Interviewer: The target is a phage protein, with this sequence: MGNIPTPKANNFLEELKTIPHLIETLERDANLMSRSLVKSPQWSDMKVSGGVKQSQEDKNIKMLHMVSYYSDQIERLKDRRQEMANLIVQSMGICESHVLLTTYLDCDGDYERARERLNIGNRNKYFMFVRRGKESLELILKNTN

The starting design is a 73-residue minibinder: DDDDDEFTDEEYRRAYRYLLRFAREFFRRFIRRLLRRADSRDDRRRVRRAIRKAYRRLDRMLRRLERAFEERR

Modelled complex:
Amino acid sequence: MGNIPTPKANNFLEELKTIPHLIETLERDANLMSRSLVKSPQWSDMKVSGGVKQSQEDKNIKMLHMVSYYSDQIERLKDRRQEMANLIVQSMGICESHVLLTTYLDCDGDYERARERLNIGNRNKYFMFVRRGKESLELILKNTN
Amino acid sequence: DDDDDEFTDEEYRRAYRYLLRFAREFFRRFIRRLLRRADSRDDRRRVRRAIRKAYRRLDRMLRRLERAFEERR
């Protein structure tokens, strides 16, 4: 084989792969929570009791804080995604960057789906480019610590 | 065969267009964050330096993309 080991690049790419799923999940949860606040008539029904009225305001405040927390986490993940993508772009040629970002960011690590989207019919060519990209990324990751 | 070990002109062109989208999104997000900090009354000199740094990064990225495309022509 003659290729160098790429453990840092592999860990980096696994993190990159998970970020779109985390964002999608948090966006879905935040959206459902926001809709529950706006459209639930139970807020109105529960205010009939005086003690329940104070409890309902506390529940509303807690839910708004949770929505804000999800929004902050989503923005942090989007920033992390962009930072990781920029490191890939800066560490290798544009074609290797395109191959890695398509594979791990757009296609969830599905090599066959990514190869099809990239329109690279030769499997050996595709995997060679993935390997070259990982080796370039590994060198940068070693040097940034 | 050279085609097996190298990207074709079409593959370079696709990579260039793809990475232009990433460069634009990076610029958009970074400037938005800097403007949000300016609204929070951060030092104007610090904000201007950060904006110039962002433009330099974008310019370097665009020059790298242009060189890679021209070298394949």

How does it sit?

Designer: Every structure and binding effect here is computed, not measured. The binder's first helix lies along the target, from Y12, A15 and L19 near target I94, through Y18 and F22 beside L101, to arginines facing E75 and D79. Its opening loop reaches target K125, M128 and F129, and its second helix touches I94.

Interviewer: The first candidate is T8->V/F22->A. Loop residue T8 grazes target K125, while F22 rests against A85, L101 and L105. What happens?

Designer: Predicted affinity falls sharply, and the binder has no reliable placement. Removing the ring probably leaves a hydrophobic patch unfilled, though the loop swap may contribute.

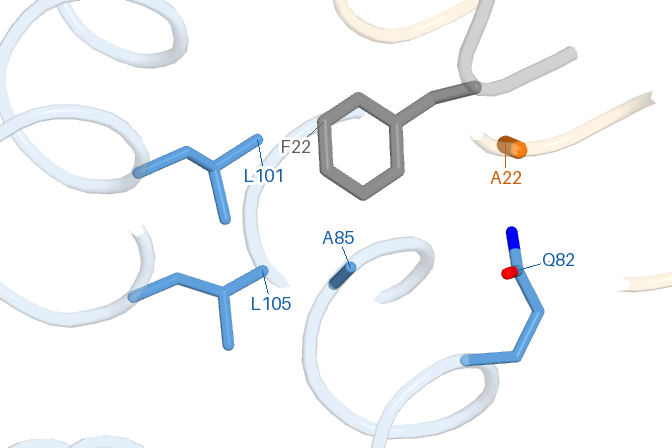
F22->A overlaid on the earlier pose near target A85, L101 and L105, with the old side chain gray, the new one orange and target residues blue. Each close-up shows one of several predicted models, with close polar atoms joined by dashes; the text goes by what most predictions agree on, which may be fewer bonds.

Interviewer: What about D4->E/F7->W/E11->K/L65->Y? D4 brushes target N122, K125 and M128, and F7 contacts C95, E96, V99 and F129. E11 forms a salt bridge with K125, and L65 touches I94.

Designer: This is predicted to bind more weakly, with an uncertain pose. Lysine may repel target K125, and the larger rings may crowd their sites.

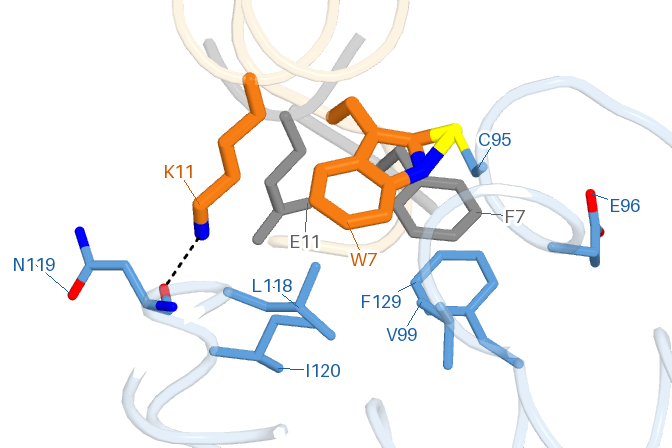
F7->W/E11->K near target C95, E96, V99 and F129.

Interviewer: E11->R/R64->L replaces the same salt bridge, plus a second-helix arginine that skims target M92.

Designer: Predicted affinity is lower, again without a dependable pose. Both candidates put a positive charge opposite target K125, which suggests repulsion, though neither isolates it.

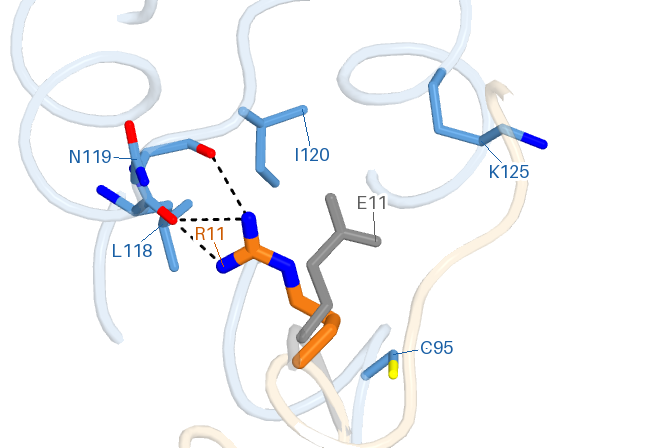
E11->R near target N119, I120 and K125.

Interviewer: And R64->D alone, at that light contact with target M92?

Designer: It is predicted to be neutral. Aspartate makes no lasting contact, so the arginine apparently contributes little here. The starting design remains the running best.

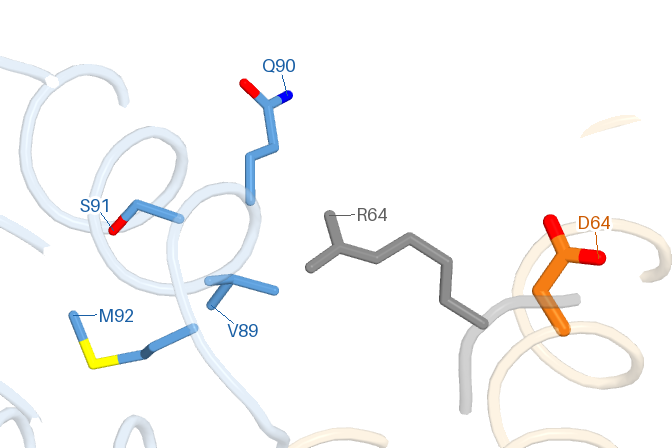
R64->D near target Q90 and M92.

Interviewer: Next is R29->Y/F30->E. R29 bridges to target E75 and D79 but lies against the positive K78. F30 has no regular partner.

Designer: Predicted affinity rises, making this the running best. Y29 lies against target K78 and D79 and hydrogen-bonds to D79, while E30 stays clear. Binder R36 takes over from R32 in pairing with E75. A neutral ring plausibly covers the lysine's chain without repelling its charge.

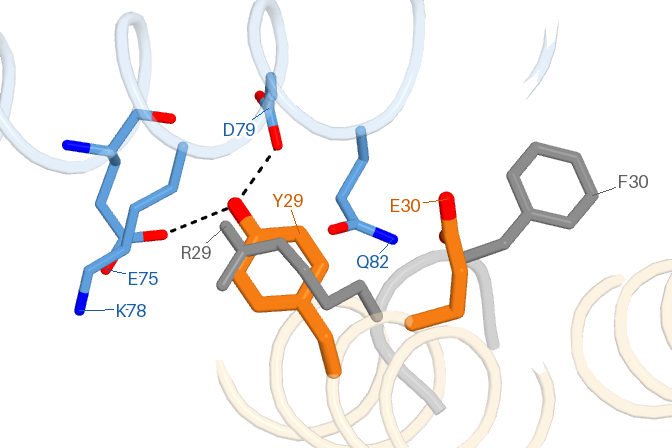
R29->Y/F30->E near target E75, K78 and D79.

Interviewer: Then Y18->E/Y29->K/A68->Q? Y18 contacts target H98, L101 and D106, hydrogen-bonding to the last. Y29 sits on K78 and D79, and A68 touches I94.

Designer: The combination is predicted to impair binding, and its placement is unresolved. Glutamate would put an acid beside target D106, and lysine a positive charge beside K78. Either could be responsible.

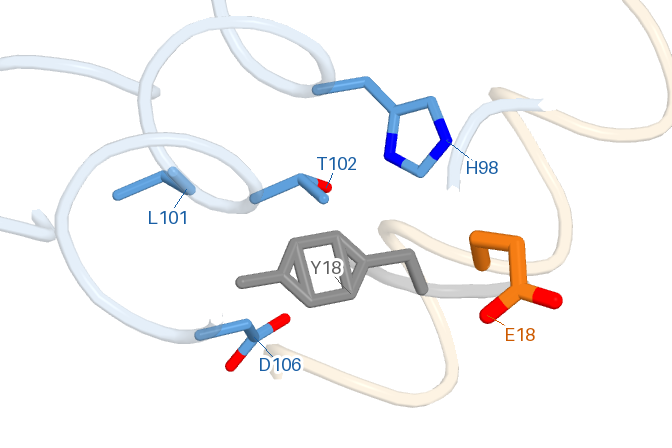
Y18->E near target H98, L101 and D106.

Interviewer: F26->Q changes a first-helix ring lying against target Q82 and N86. How does it fare?

Designer: It is predicted to bind more tightly and becomes the running best. Glutamine keeps the Q82 contact and hydrogen-bonds to N86, which may suit this polar surface. Binder M61 also reaches target V89, while R64 leaves Q90.

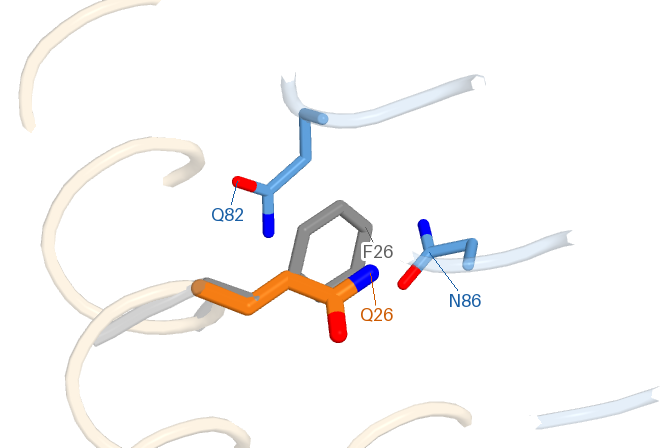
F26->Q beside target Q82 and N86.

Interviewer: Now D4->P/Y12->L/A68->K/R72->E. D4 lightly meets the target around K125, Y12 contacts I94 and C95, A68 touches I94, and R72 has no settled contact.

Designer: Predicted affinity is higher, and all these swaps carry forward. P4 stays peripheral and L12 keeps the old contacts. K68 hydrogen-bonds to the backbone of target V89 and M92, while E72 meets G93 and bonds to the backbone of I94. That may anchor the second helix, although no swap is isolated and binder Q26 and Y29 lose their hydrogen bonds.

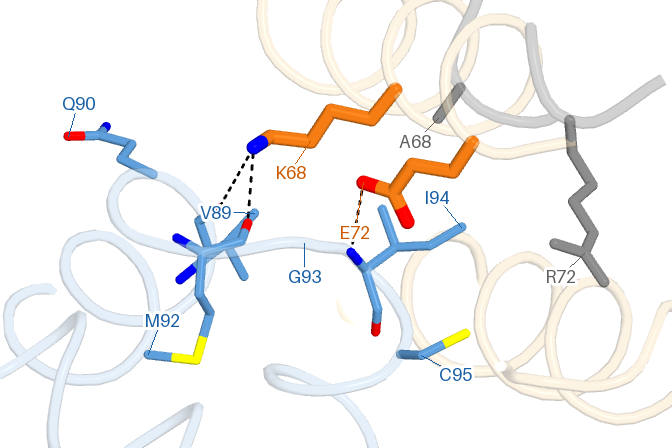
A68->K/R72->E near target V89, M92, G93 and I94.

Interviewer: What of D1->S/P4->E/L12->V/F69->M? D1 is free and P4 grazes target K125, M128 and F129. L12 contacts I94 and C95, and F69 touches I94.

Designer: Predicted affinity falls. S1 stays free, E4 hydrogen-bonds to target N122, and M69 still meets I94. But the shorter V12 keeps only C95, binder Y16 leaves I94, and E72 loses G93 and I94. A looser fit around I94 is the likely cost.

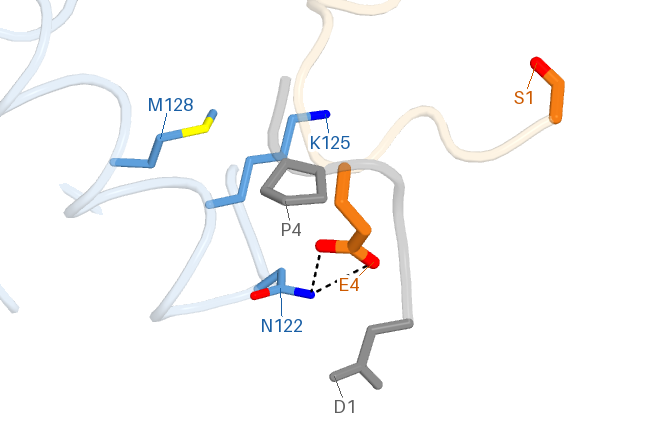
P4->E/D1->S, with target N122, K125 and M128.

Interviewer: Consider F7->P/R14->A/Q26->F. F7 contacts target C95, V99 and F129, R14 now hydrogen-bonds to the backbone of R117, and Q26 rests on Q82.

Designer: Together they are predicted to be beneficial, giving a new running best. P7 keeps target C95 and F129, A14 skims H98, and F26 stays on Q82. Binder E11 settles against K125, and F22 reaches Q82. Proline may stiffen the loop. Since glutamine at 26 was favored earlier, the ring's return may simply be carried along.

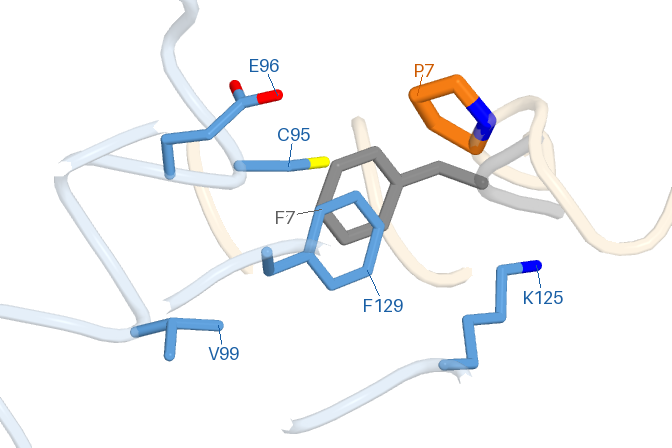
F7->P near target C95, V99 and F129.

Interviewer: Next comes E11->Q/Y29->R/D39->R. E11 lies against target K125 and pairs with its charge, Y29 rests on K78, and D39 has no consistent contact.

Designer: This one is predicted to be deleterious. Q11 hydrogen-bonds to target K125, R29 bridges to E75 and D79 while touching K78, and R39 stays free. Binder F22 loses Q82 and R33 loses E75, so the new salt bridges may come at their neighbors' expense.

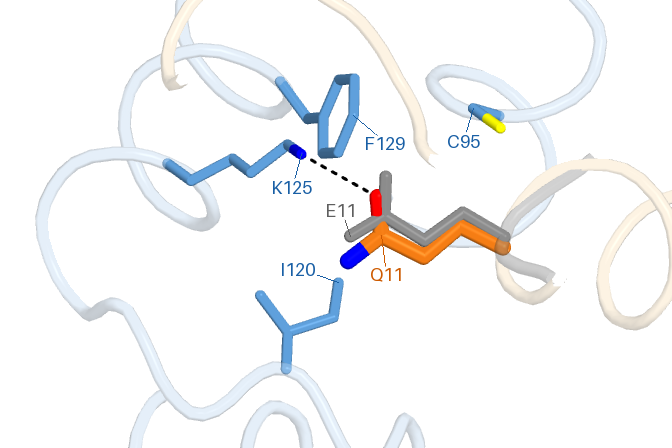
E11->Q near target I120, K125 and F129.

Interviewer: E11->Q/Y16->A/Y29->R changes the same partners of target K125 and K78, along with a tyrosine that only brushes I94.

Designer: Predicted affinity is much lower. Q11 again bonds to K125 and A16 still brushes I94, but R29 touches K78 without salt bridges. Binder Y18 loses target D106, F22 loses L105 and R33 loses E75. Comparison with the previous candidate suggests that Y16 helps position the helix, though its own contacts don't explain the drop.

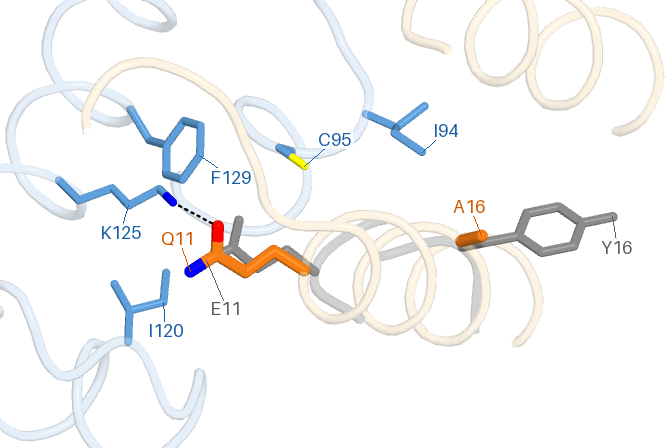
E11->Q/Y16->A near target I94, C95 and K125.

Interviewer: And Y16->H/F26->M/Y29->F? Those residues skim target I94, rest on Q82 and lie against K78, respectively.

Designer: It is predicted to bind more weakly. Each replacement keeps its partner, yet binder Y18 loses target D106, F22 loses Q82, and K68 loses its bond to V89. The helices may shift, but which swap causes that is unclear.

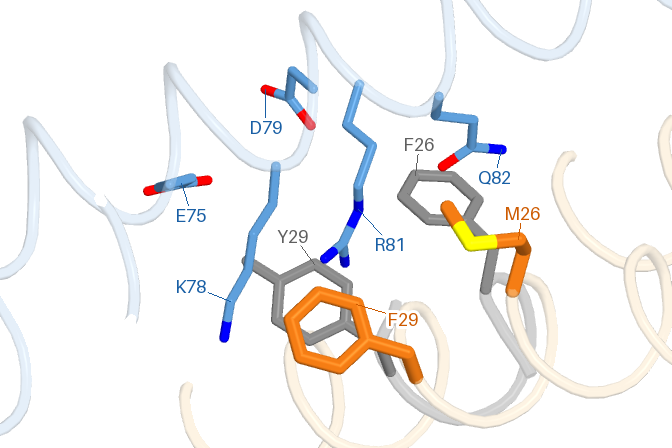
Y29->F/F26->M near target K78, D79 and Q82.

Interviewer: How about D5->P/E11->Q/Y29->W? D5 touches target M128 and makes a backbone hydrogen bond to R132. E11 pairs with K125, and Y29 sits on K78.

Designer: Predicted affinity is essentially unchanged, so the running best stays. P5 keeps only M128, Q11 hydrogen-bonds to K125, and W29 spreads over E75, K78 and D79. Binder D3 gains a salt bridge to K125 and P4 a backbone bond, perhaps compensating for the lost charge at 11.

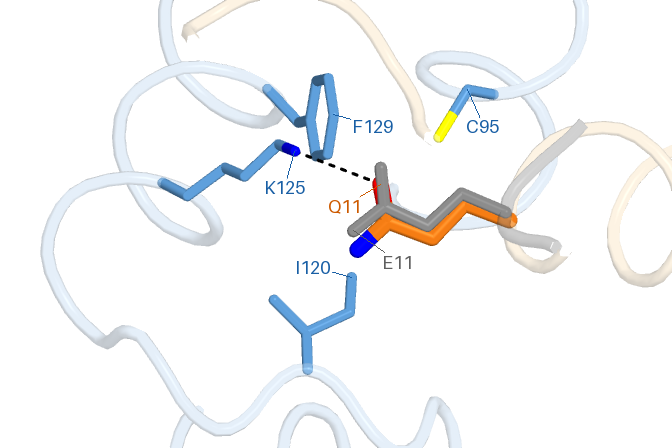
E11->Q, with target C95, I120 and K125.

Interviewer: T8->I is a single swap at the loop residue that grazes target K125.

Designer: It is predicted to impair binding. I8 still grazes K125, but binder D5 loses M128 and R132, and E6 loses its backbone bond to K125, though R36 gains a bridge to E75. Threonine can cap the start of a helix, so it may hold this loop in place.

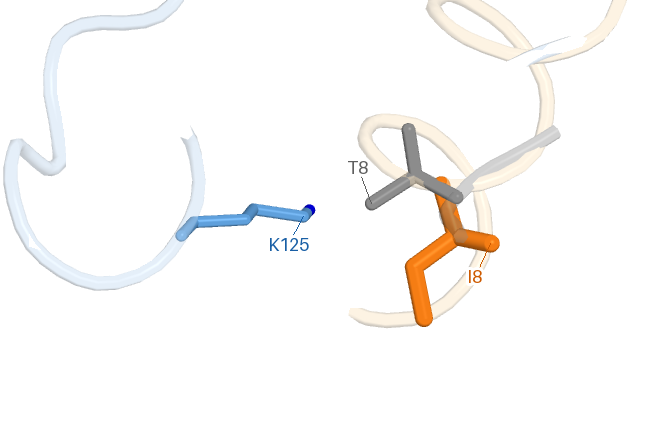
T8->I beside target K125.

Interviewer: Then E6->M/Y29->R/R64->I/E72->D? E6 bonds through its backbone to target K125, Y29 contacts K78, and R64 touches Q90. E72 lies against G93 and I94, bonding to the latter's backbone.

Designer: Predicted affinity falls steeply. M6 keeps its bond and R29 bridges to target E75 and D79, but I64 loses contact and the shorter D72 retains only the hydrogen bond. Binder K68 loses its bond to V89, and R33 leaves E75. A looser second helix probably adds to any cost at 29.

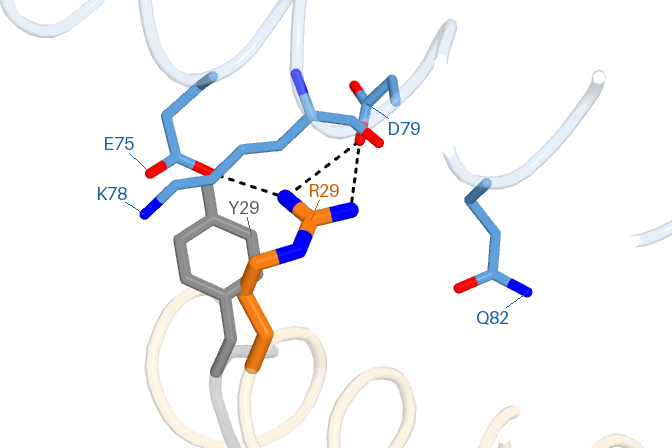
Y29->R near target E75, K78 and D79.

Interviewer: What does Y29->R do by itself, replacing the ring on target K78?

Designer: Predicted affinity is lower. Arginine forms salt bridges with target E75 and D79, but stays against K78, and binder R33 loses E75. Like-charge repulsion and competition with R33 may outweigh the bridges.

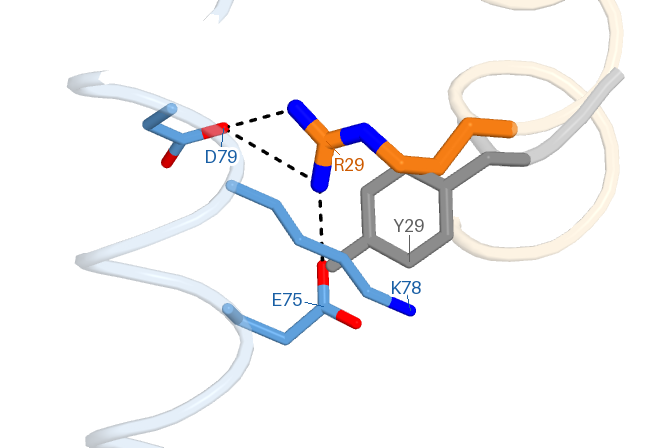
Y29->R alone, beside target E75, K78 and D79.

Interviewer: Which design is best overall?

Designer: The tenth candidate, which has a confident modelled interface and is predicted to bind much more tightly than the start. It carries D4->P/F7->P/Y12->L/R14->A/R29->Y/F30->E/A68->K/R72->E, and its sequence is: DDDPDEPTDEELRAAYRYLLRFAREFFRYEIRRLLRRADSRDDRRRVRRAIRKAYRRLDRMLRRLERKFEEER

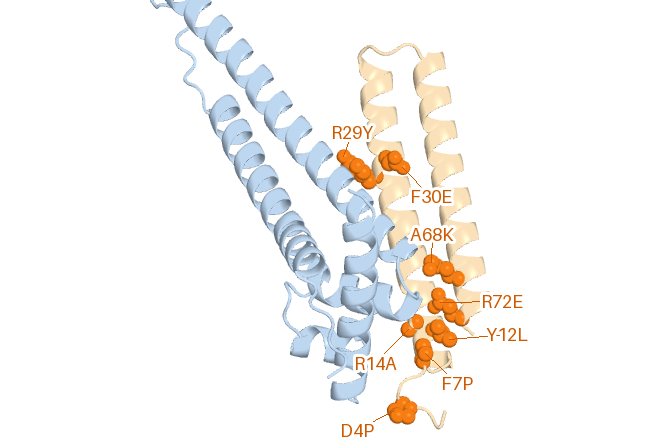
The final complex, with the target pale blue, the binder pale orange and side chains that differ from the start as orange spheres.

Interviewer: So what does this target want from a binder?

Designer: The predictions favor hydrophobic cover around target I94 and C95, from binder P7, L12, A15, L19 and F69, with rings at 18 and 22 over the stretch from H98 to D106. They favor long polar side chains, K68 and E72, reaching the target backbone from V89 to I94, although those arrive with other swaps.

Opposite target K125 they favor E11, with glutamine tolerated in a candidate where D3 supplies the charge, and T8 supporting the loop. Against K78 they favor tyrosine at 29, with tryptophan tolerated in that same candidate, leaving R33 to pair with D79. Position 26 accepts glutamine or phenylalanine.

The clearest things to avoid are arginine at 29 and isoleucine at 8. Combined swaps also warn against positive charge at 11, an acid at 18, and smaller side chains at 12, 16, 22 or 72.